# Reading the interface of a CbbRm minibinder

The surface we are looking at belongs to the bacterial protein CbbRm. It consists of an exposed strand edge, the face of a helix beside it, and a polar rim of loops and further helices. A 63-residue minibinder covers it by pairing its second strand with that edge and laying its helix alongside.

Target sequence: MPEKIAQLARNATLRQLQVFECIANNQSFSKAAEQLHLTQPTVSMQVKKLSDILEVPLFEQIGRKVYLTEAGKILYDACRVILSQLSTVEQKINHLKGFSGGSVKMSVISTAQYFVPEVIHKFSQAYPDVTVLMRVGNKENLLERLNENKDDFYLLGQPPEDLNVNSSRIALNPLAFVANSSHPLVGKKLRIQDLTDEALLMRETGSGIRAQIDNVFKQFDFQPKVKMVLGGNEAIRLGLLQNLGITVASIPTLMKEIETGEISILNVKGFPINRHWYLTYPKGKDLSIAAEKMIELLKVEGQKMSDKAFGLFS

Starting binder: RSLEFRLSNGSKIVIEFDDDDDDDFEDFMFEFMRYFMRAFKGERFEMYFDDDDNSFRMKIEKR

All the structures here are computed, so every effect on binding is a prediction rather than a measurement. Mutations are always in the binder, and any residue numbered above 100 belongs to the target.

## The binder helix

Trial 1 makes G10P, F17L, F32H and E43Q in the starting design, and predicted binding is sharply reduced. Beforehand, the binder's Phe17 rests on target Val136, Phe32 on Pro117 and Met134, and Glu43 hydrogen-bonds to His121 and Gln125, while Gly10 grazes Pro128. The mutant cannot be placed reliably on the target, so we cannot tell which change does the damage.

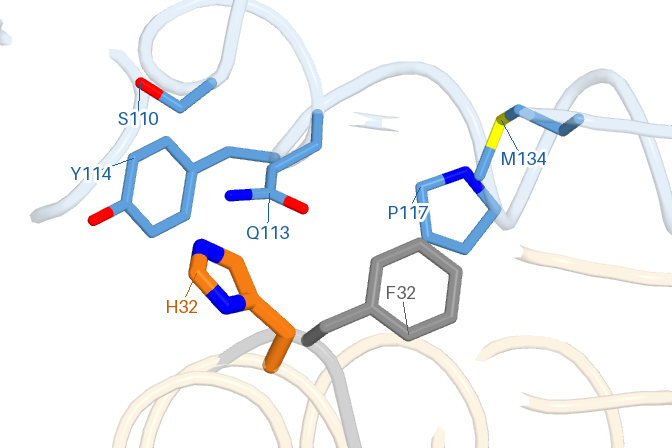
F32H near target Gln113, Pro117 and Met134, with the old side chain gray, the new one orange and target residues blue. Each close-up shows one of several predicted models, with close polar atoms joined by dashes; the description keeps to bonds found in a majority of the models.

Trial 2 tries F32S alone, and predicted affinity rises. The binder gives up the ring lying against target Pro117 and Met134, and the serine hydrogen-bonds to Gln113. Nearby, binder Phe28 gains contacts with Gln113 and Gly137, and Phe36 reaches Ile120. A small polar side chain may satisfy the glutamine while letting the helix settle. This becomes the running best.

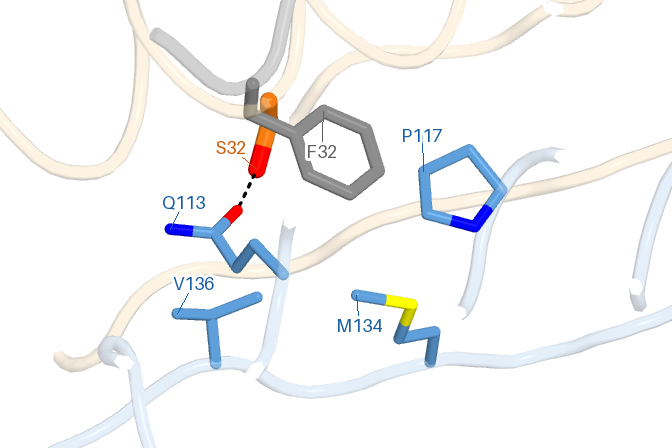
F32S among target Gln113, Pro117, Met134 and Val136.

In trial 3, A39Q has a strongly negative predicted effect. The binder's Ala39 sits against target Pro117 and Glu118, with a backbone hydrogen bond to His121. Glutamine keeps all this and also presses on His121, but contacts shift along the helix: Tyr35 leaves Gln113, and Phe36 leaves Met134. The longer side chain may disturb how the helix sits, although the size of the loss is hard to explain.

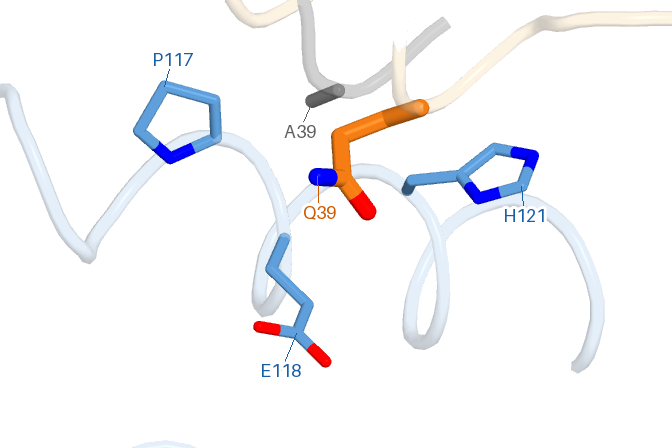
A39Q beside target Pro117, Glu118 and His121.

Trial 4 makes A39I, and the modelled interaction gets weaker. Isoleucine also leans on target His121, but the backbone hydrogen bond to it disappears, as does the bond from binder Glu43 to Gln125. In this design, extra bulk seems to cost polar contacts. We keep alanine.

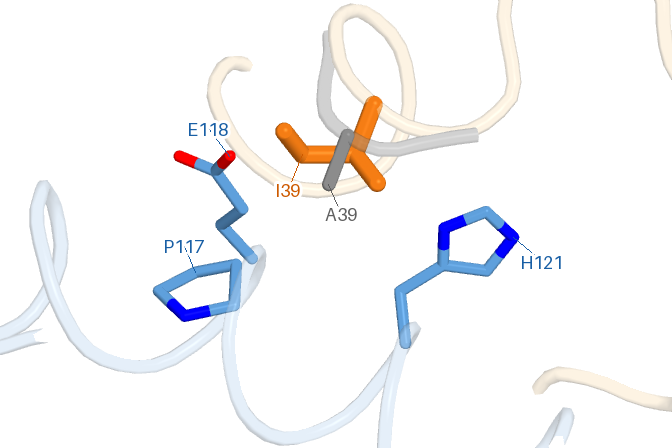
A39I beside target Pro117, Glu118 and His121.

## The strand edge and its neighbours

Trial 5 combines V14E, E16T, D18L and F28L, and predicted binding is improved. Binder positions 14 and 16 keep their backbone pairing with target Val132, Met134 and Val136. Glu16 and Asp18 surrender their salt bridges to Arg135, but Leu18 now lies across Arg135, Val136, Gly137, Asn141 and Arg145, and its backbone bonds to Val136. Leu28 retains only the contact with Ser110.

Arginine has a long hydrocarbon stem, so covering it can be a reasonable alternative to pairing with its charge. That may be the gain here, though this trial cannot divide the credit. All four mutations carry forward.

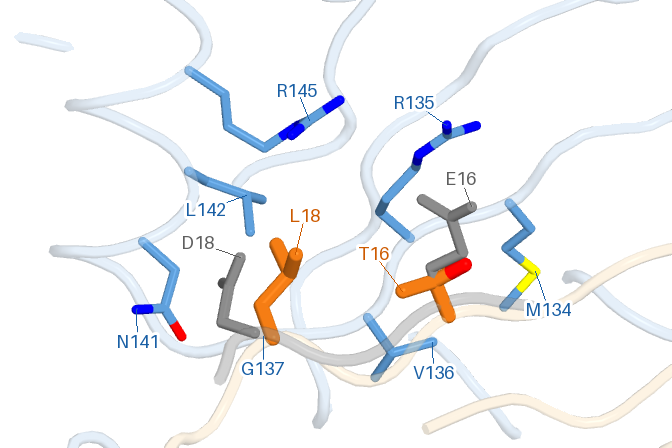
D18L and E16T with target Met134, Arg135, Val136, Asn141 and Arg145.

With D24I, L28T, F45Y and D52E, the design in trial 6 is predicted to bind more tightly. The binder's Asp24 sits near target Glu204, and isoleucine removes that pairing of negative charges while only brushing Gly206. Position 28 moves its contact from Ser110 to Val136. Positions 45 and 52 make no lasting contact before or after. Relief of repulsion is a plausible explanation, but it is not isolated. The whole set enters the running best.

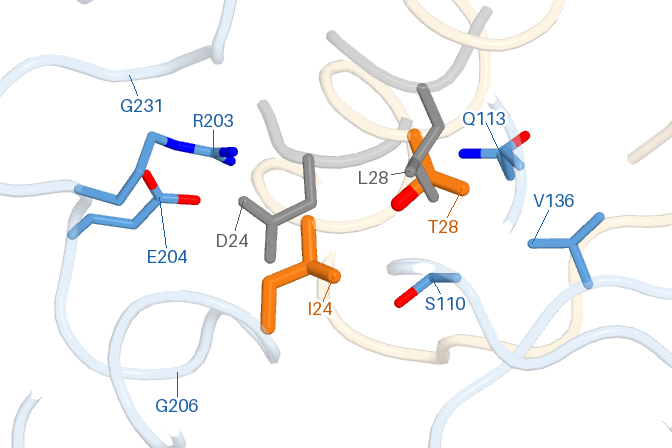
L28T and D24I with target Ser110, Val136, Glu204 and Gly206.

Trial 7 brings K12E, E14K, I24L and E43G, and predicted affinity falls. The strands stay paired, but binder position 12 no longer rests on target Thr131, and Leu24 finds no steady partner. Glycine at 43 has no side chain to bond with His121 and Gln125, and Ala39 loses its bond to His121 too. The lost contacts around that histidine are a reasonable suspect, though the charge reversals could contribute.

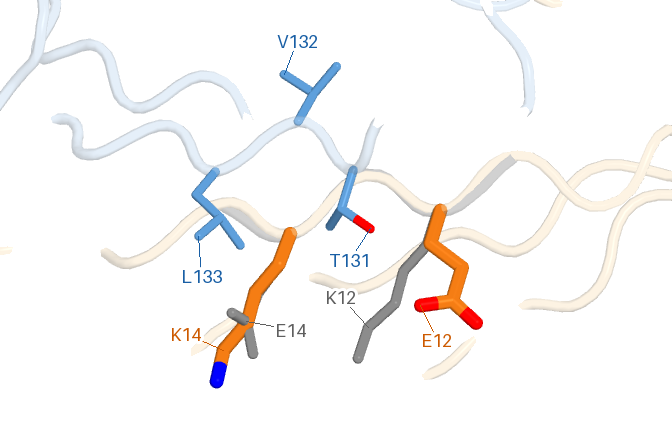
E14K and K12E opposite target Thr131, Val132 and Leu133.

Trial 8, F17Y, leaves predicted binding essentially unchanged. Either ring lies against target Val136, and the added hydroxyl finds no partner on the target. Binder Thr16 loses its touch on Arg135 at no evident cost. Phenylalanine stays.

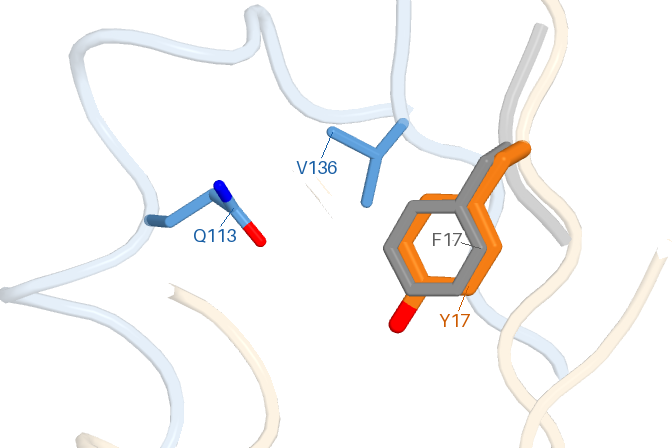
F17Y near target Gln113 and Val136.

## Beside target His121

Trial 9 makes A39I in the current running best, and the predicted effect is about neutral. Isoleucine again trades the backbone bond to target His121 for side-chain contact, touching Pro117, Glu118 and His121. Unlike in trial 4, binder Glu43 keeps its bond to Gln125, which might account for the difference. We stay with alanine, but notice that the cost of a mutation can depend on the design around it.

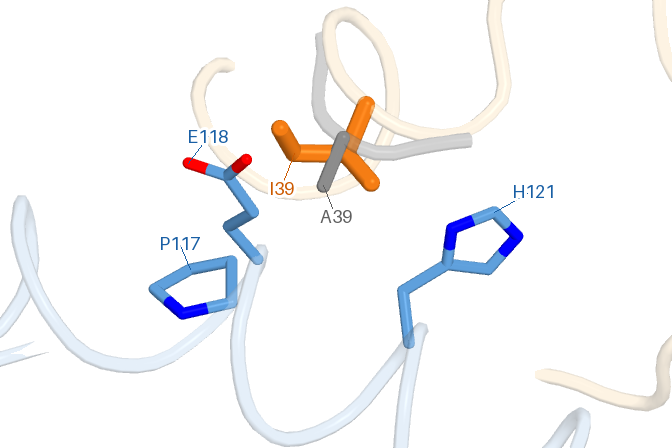
A39I with target Pro117, Glu118 and His121.

## The loop after the binder strand

In trial 10, L18F gives a design predicted to bind more weakly. The backbone bond to target Val136 survives, and the ring touches Arg135, Asn141 and Arg145, but leucine's close fit against Val136 and Gly137 is gone. A flat, rigid ring apparently follows this surface less well than a branched chain does.

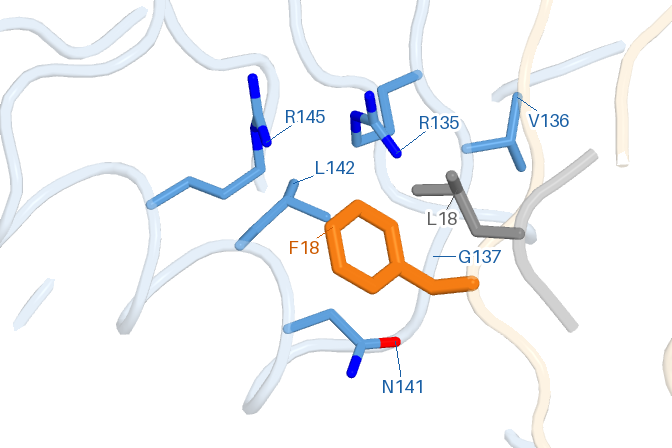
L18F among target Arg135, Val136, Gly137, Asn141 and Arg145.

Trial 11 restores the starting residue with L18D, and predicted binding is reduced. Aspartate recovers its salt bridge to target Arg135 and keeps the backbone bond and the contact with Asn141, yet it too stops nestling against Val136 and Gly137. This isolates one piece of trial 5: leucine's fit appears to be worth more here than a charge pair, which must compete with water. Leu18 stays.

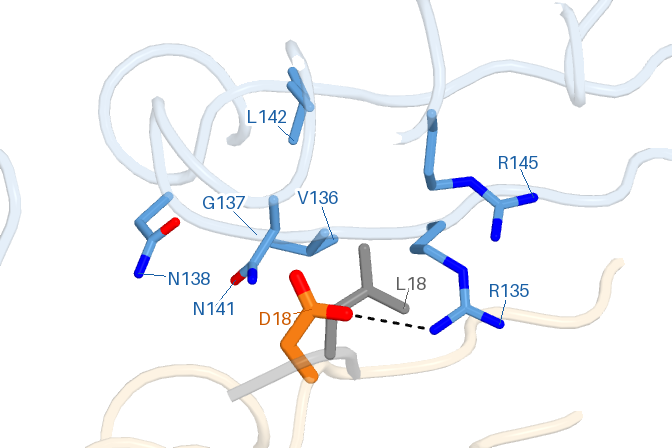
L18D among target Arg135, Val136, Gly137 and Asn141.

Trial 12 groups K12M, L18F, R34Y and F40N, and the modelled interaction gets much weaker. Binder Met12 keeps the contacts that lysine makes, while Phe18 again lacks leucine's packing against target Val136. Tyr34 cannot maintain arginine's salt bridge to Glu234. Asn40 replaces aromatic contact with His121 by a hydrogen bond, and Glu43 loses its own bond to that histidine. L18F is unfavorable alone, and the larger drop suggests that the other changes add to the harm.

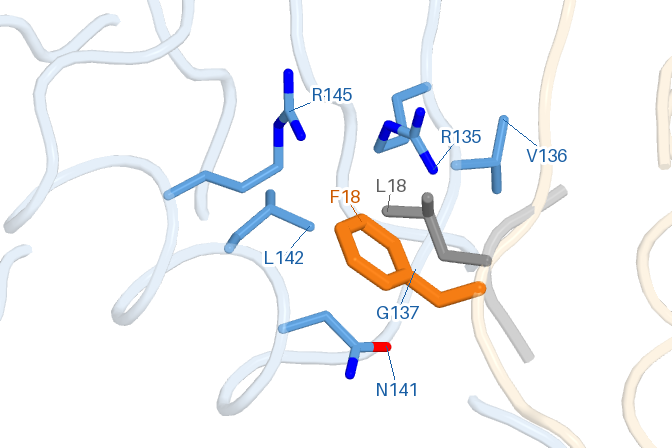
L18F with target Arg135, Gly137, Asn141 and Arg145.

## Along the helix and the polar rim

Trial 13 introduces N9D, I13V, D27Y and R34T, and predicted affinity falls steeply. Binder position 9 loses its hydrogen bond to the backbone of target Ser124, while Val13 still touches Ile120 and Val132. Tyr27 lies against Glu204 and Gly231 at the price of the salt bridge to Arg203, and Thr34 gives up the bridge to Glu234. Glu43 also lets go of His121. New links from Tyr35 to Asn233 and from Arg38 to Glu234 seem unable to offset these scattered losses.

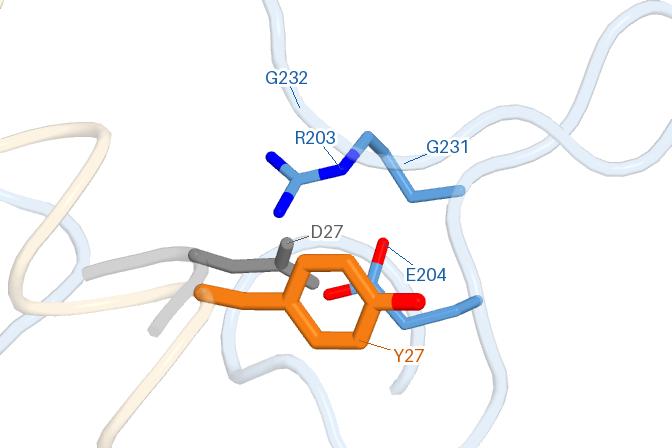
D27Y near target Arg203, Glu204, Gly231 and Gly232.

For trial 14 the mutation is Y35P, and the predicted effect is strongly negative. The binder's tyrosine spans target Gln113, Tyr114 and Pro117, whereas proline reaches only Tyr114. Its neighbours suffer too: Glu31 loses a hydrogen bond to Asn233, Ser32 loses its bond to Gln113, and Thr28 leaves Val136. Proline lacks the backbone hydrogen that a helix needs, so we are probably seeing both a missing ring and a distorted helix.

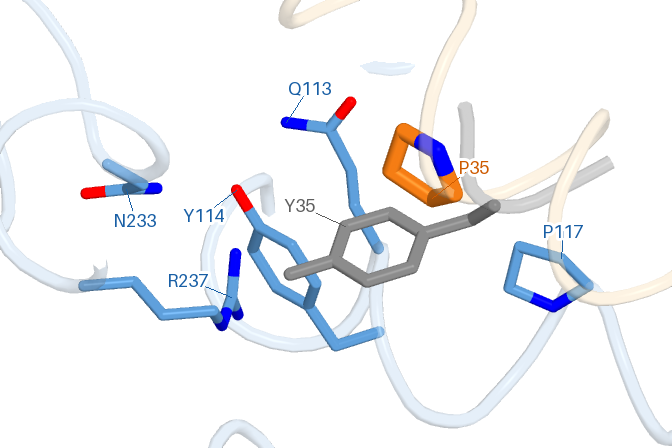
Y35P facing target Gln113, Tyr114 and Pro117.

Trial 15 makes D27E, and predicted affinity holds about level. The longer acid preserves the salt bridge to target Arg203, although it also approaches the negative Glu204. Either length seems able to serve, and the running best keeps aspartate.

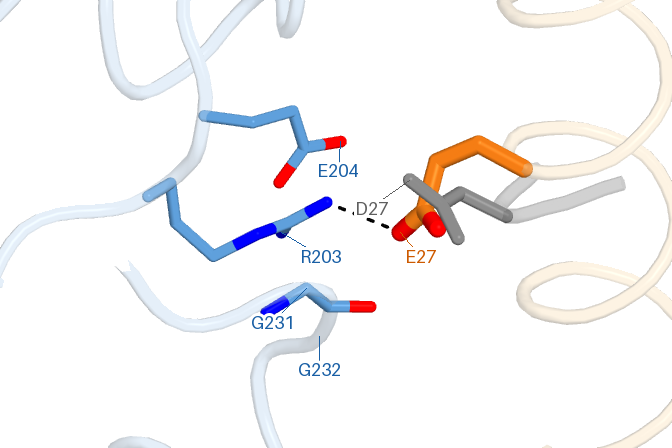
D27E beside target Arg203 and Glu204.

With F17M, E31R, A39R and F40L, the design in trial 16 is predicted to bind far more weakly. Met17 still touches target Val136, but Arg31 loses glutamate's hydrogen bonds to Asn233, Arg39 only skims His121, and Leu40 no longer holds that histidine. The binder shifts on the target, breaking the links from Asp27 to Arg203 and from Ser32 to Gln113. The long arginines may be hard to accommodate on this face, though neither is tested alone.

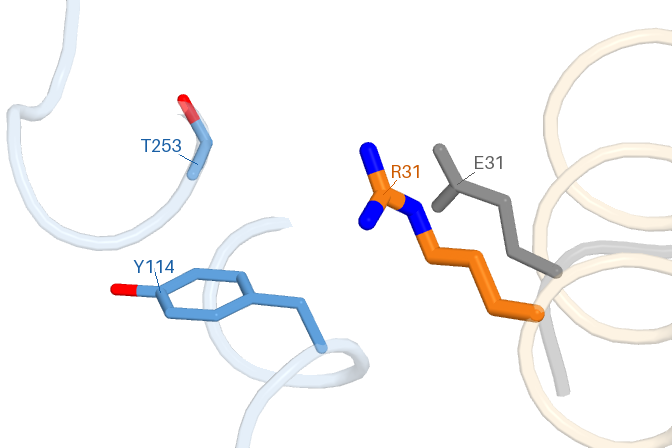
E31R near target Tyr114 and Thr253, with the old binder laid onto the new pose.

Trial 17 applies I24E, A39I, F40M and E43D, and the modelled interaction gets weaker. Glu24 puts a negative charge back beside target Glu204. Ile39 makes its familiar trade at His121, and Met40 still touches that residue. The shorter Asp43 bonds to His121 but no longer reaches Gln125. Since A39I alone is neutral in this design, renewed repulsion and the shortened acid are plausible causes.

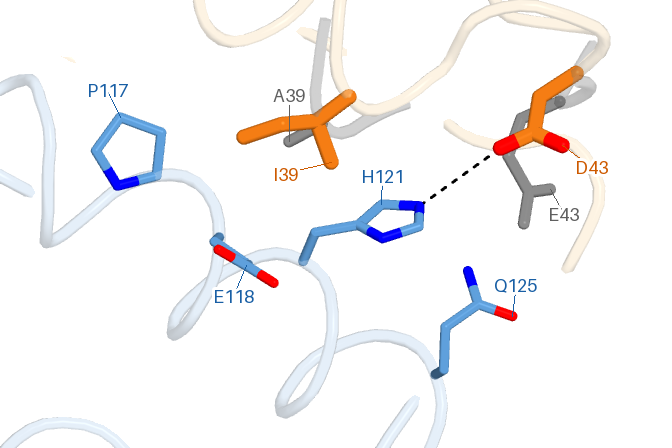
A39I and E43D with target Pro117, Glu118, His121 and Gln125.

## The whole interface

The best design overall is the one from trial 6, which is predicted to bind far more tightly than the start and has a confidently modelled interface. Relative to the start, it carries V14E, E16T, D18L, D24I, F28T, F32S, F45Y and D52E.

Final binder: RSLEFRLSNGSKIEITFLDDDDDIFEDTMFESMRYFMRAFKGERYEMYFDDEDNSFRMKIEKR

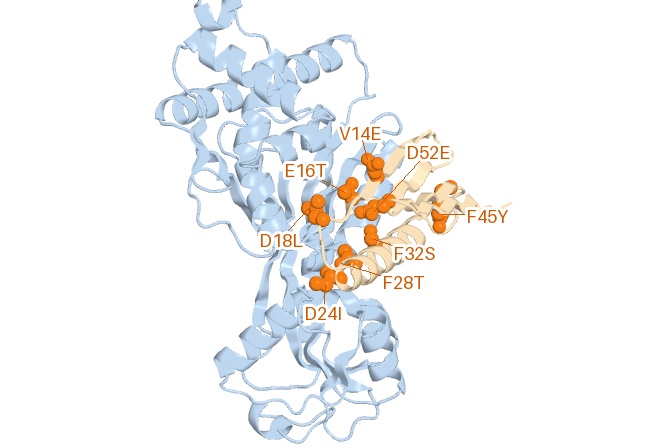
The final complex, with the target pale blue, the binder pale orange and side chains that differ from the start as orange spheres.

So what does this target want? The predictions favor a binder whose residues 12 to 18 pair, backbone to backbone, with target Val132, Met134 and Val136, with hydrophobic side chains at 13, 15 and 17. At 18 they prefer leucine to either phenylalanine or aspartate.

On the binder helix, they favor a small hydrogen-bonding serine at 32, and the best design keeps aromatic rings at 35, 36 and 40 against the target helix. Alanine is the safest choice at 39, where glutamine is costly and isoleucine depends on context.

Around the rim, the evidence comes mostly from grouped mutations. It points to an acid at 27 for target Arg203, Glu31 for Asn233, Arg34 for Glu234, and Glu43 for His121 and Gln125. The predictions argue against proline within the helix, an acid at 24 beside Glu204, and combinations that strip away the contacts around His121.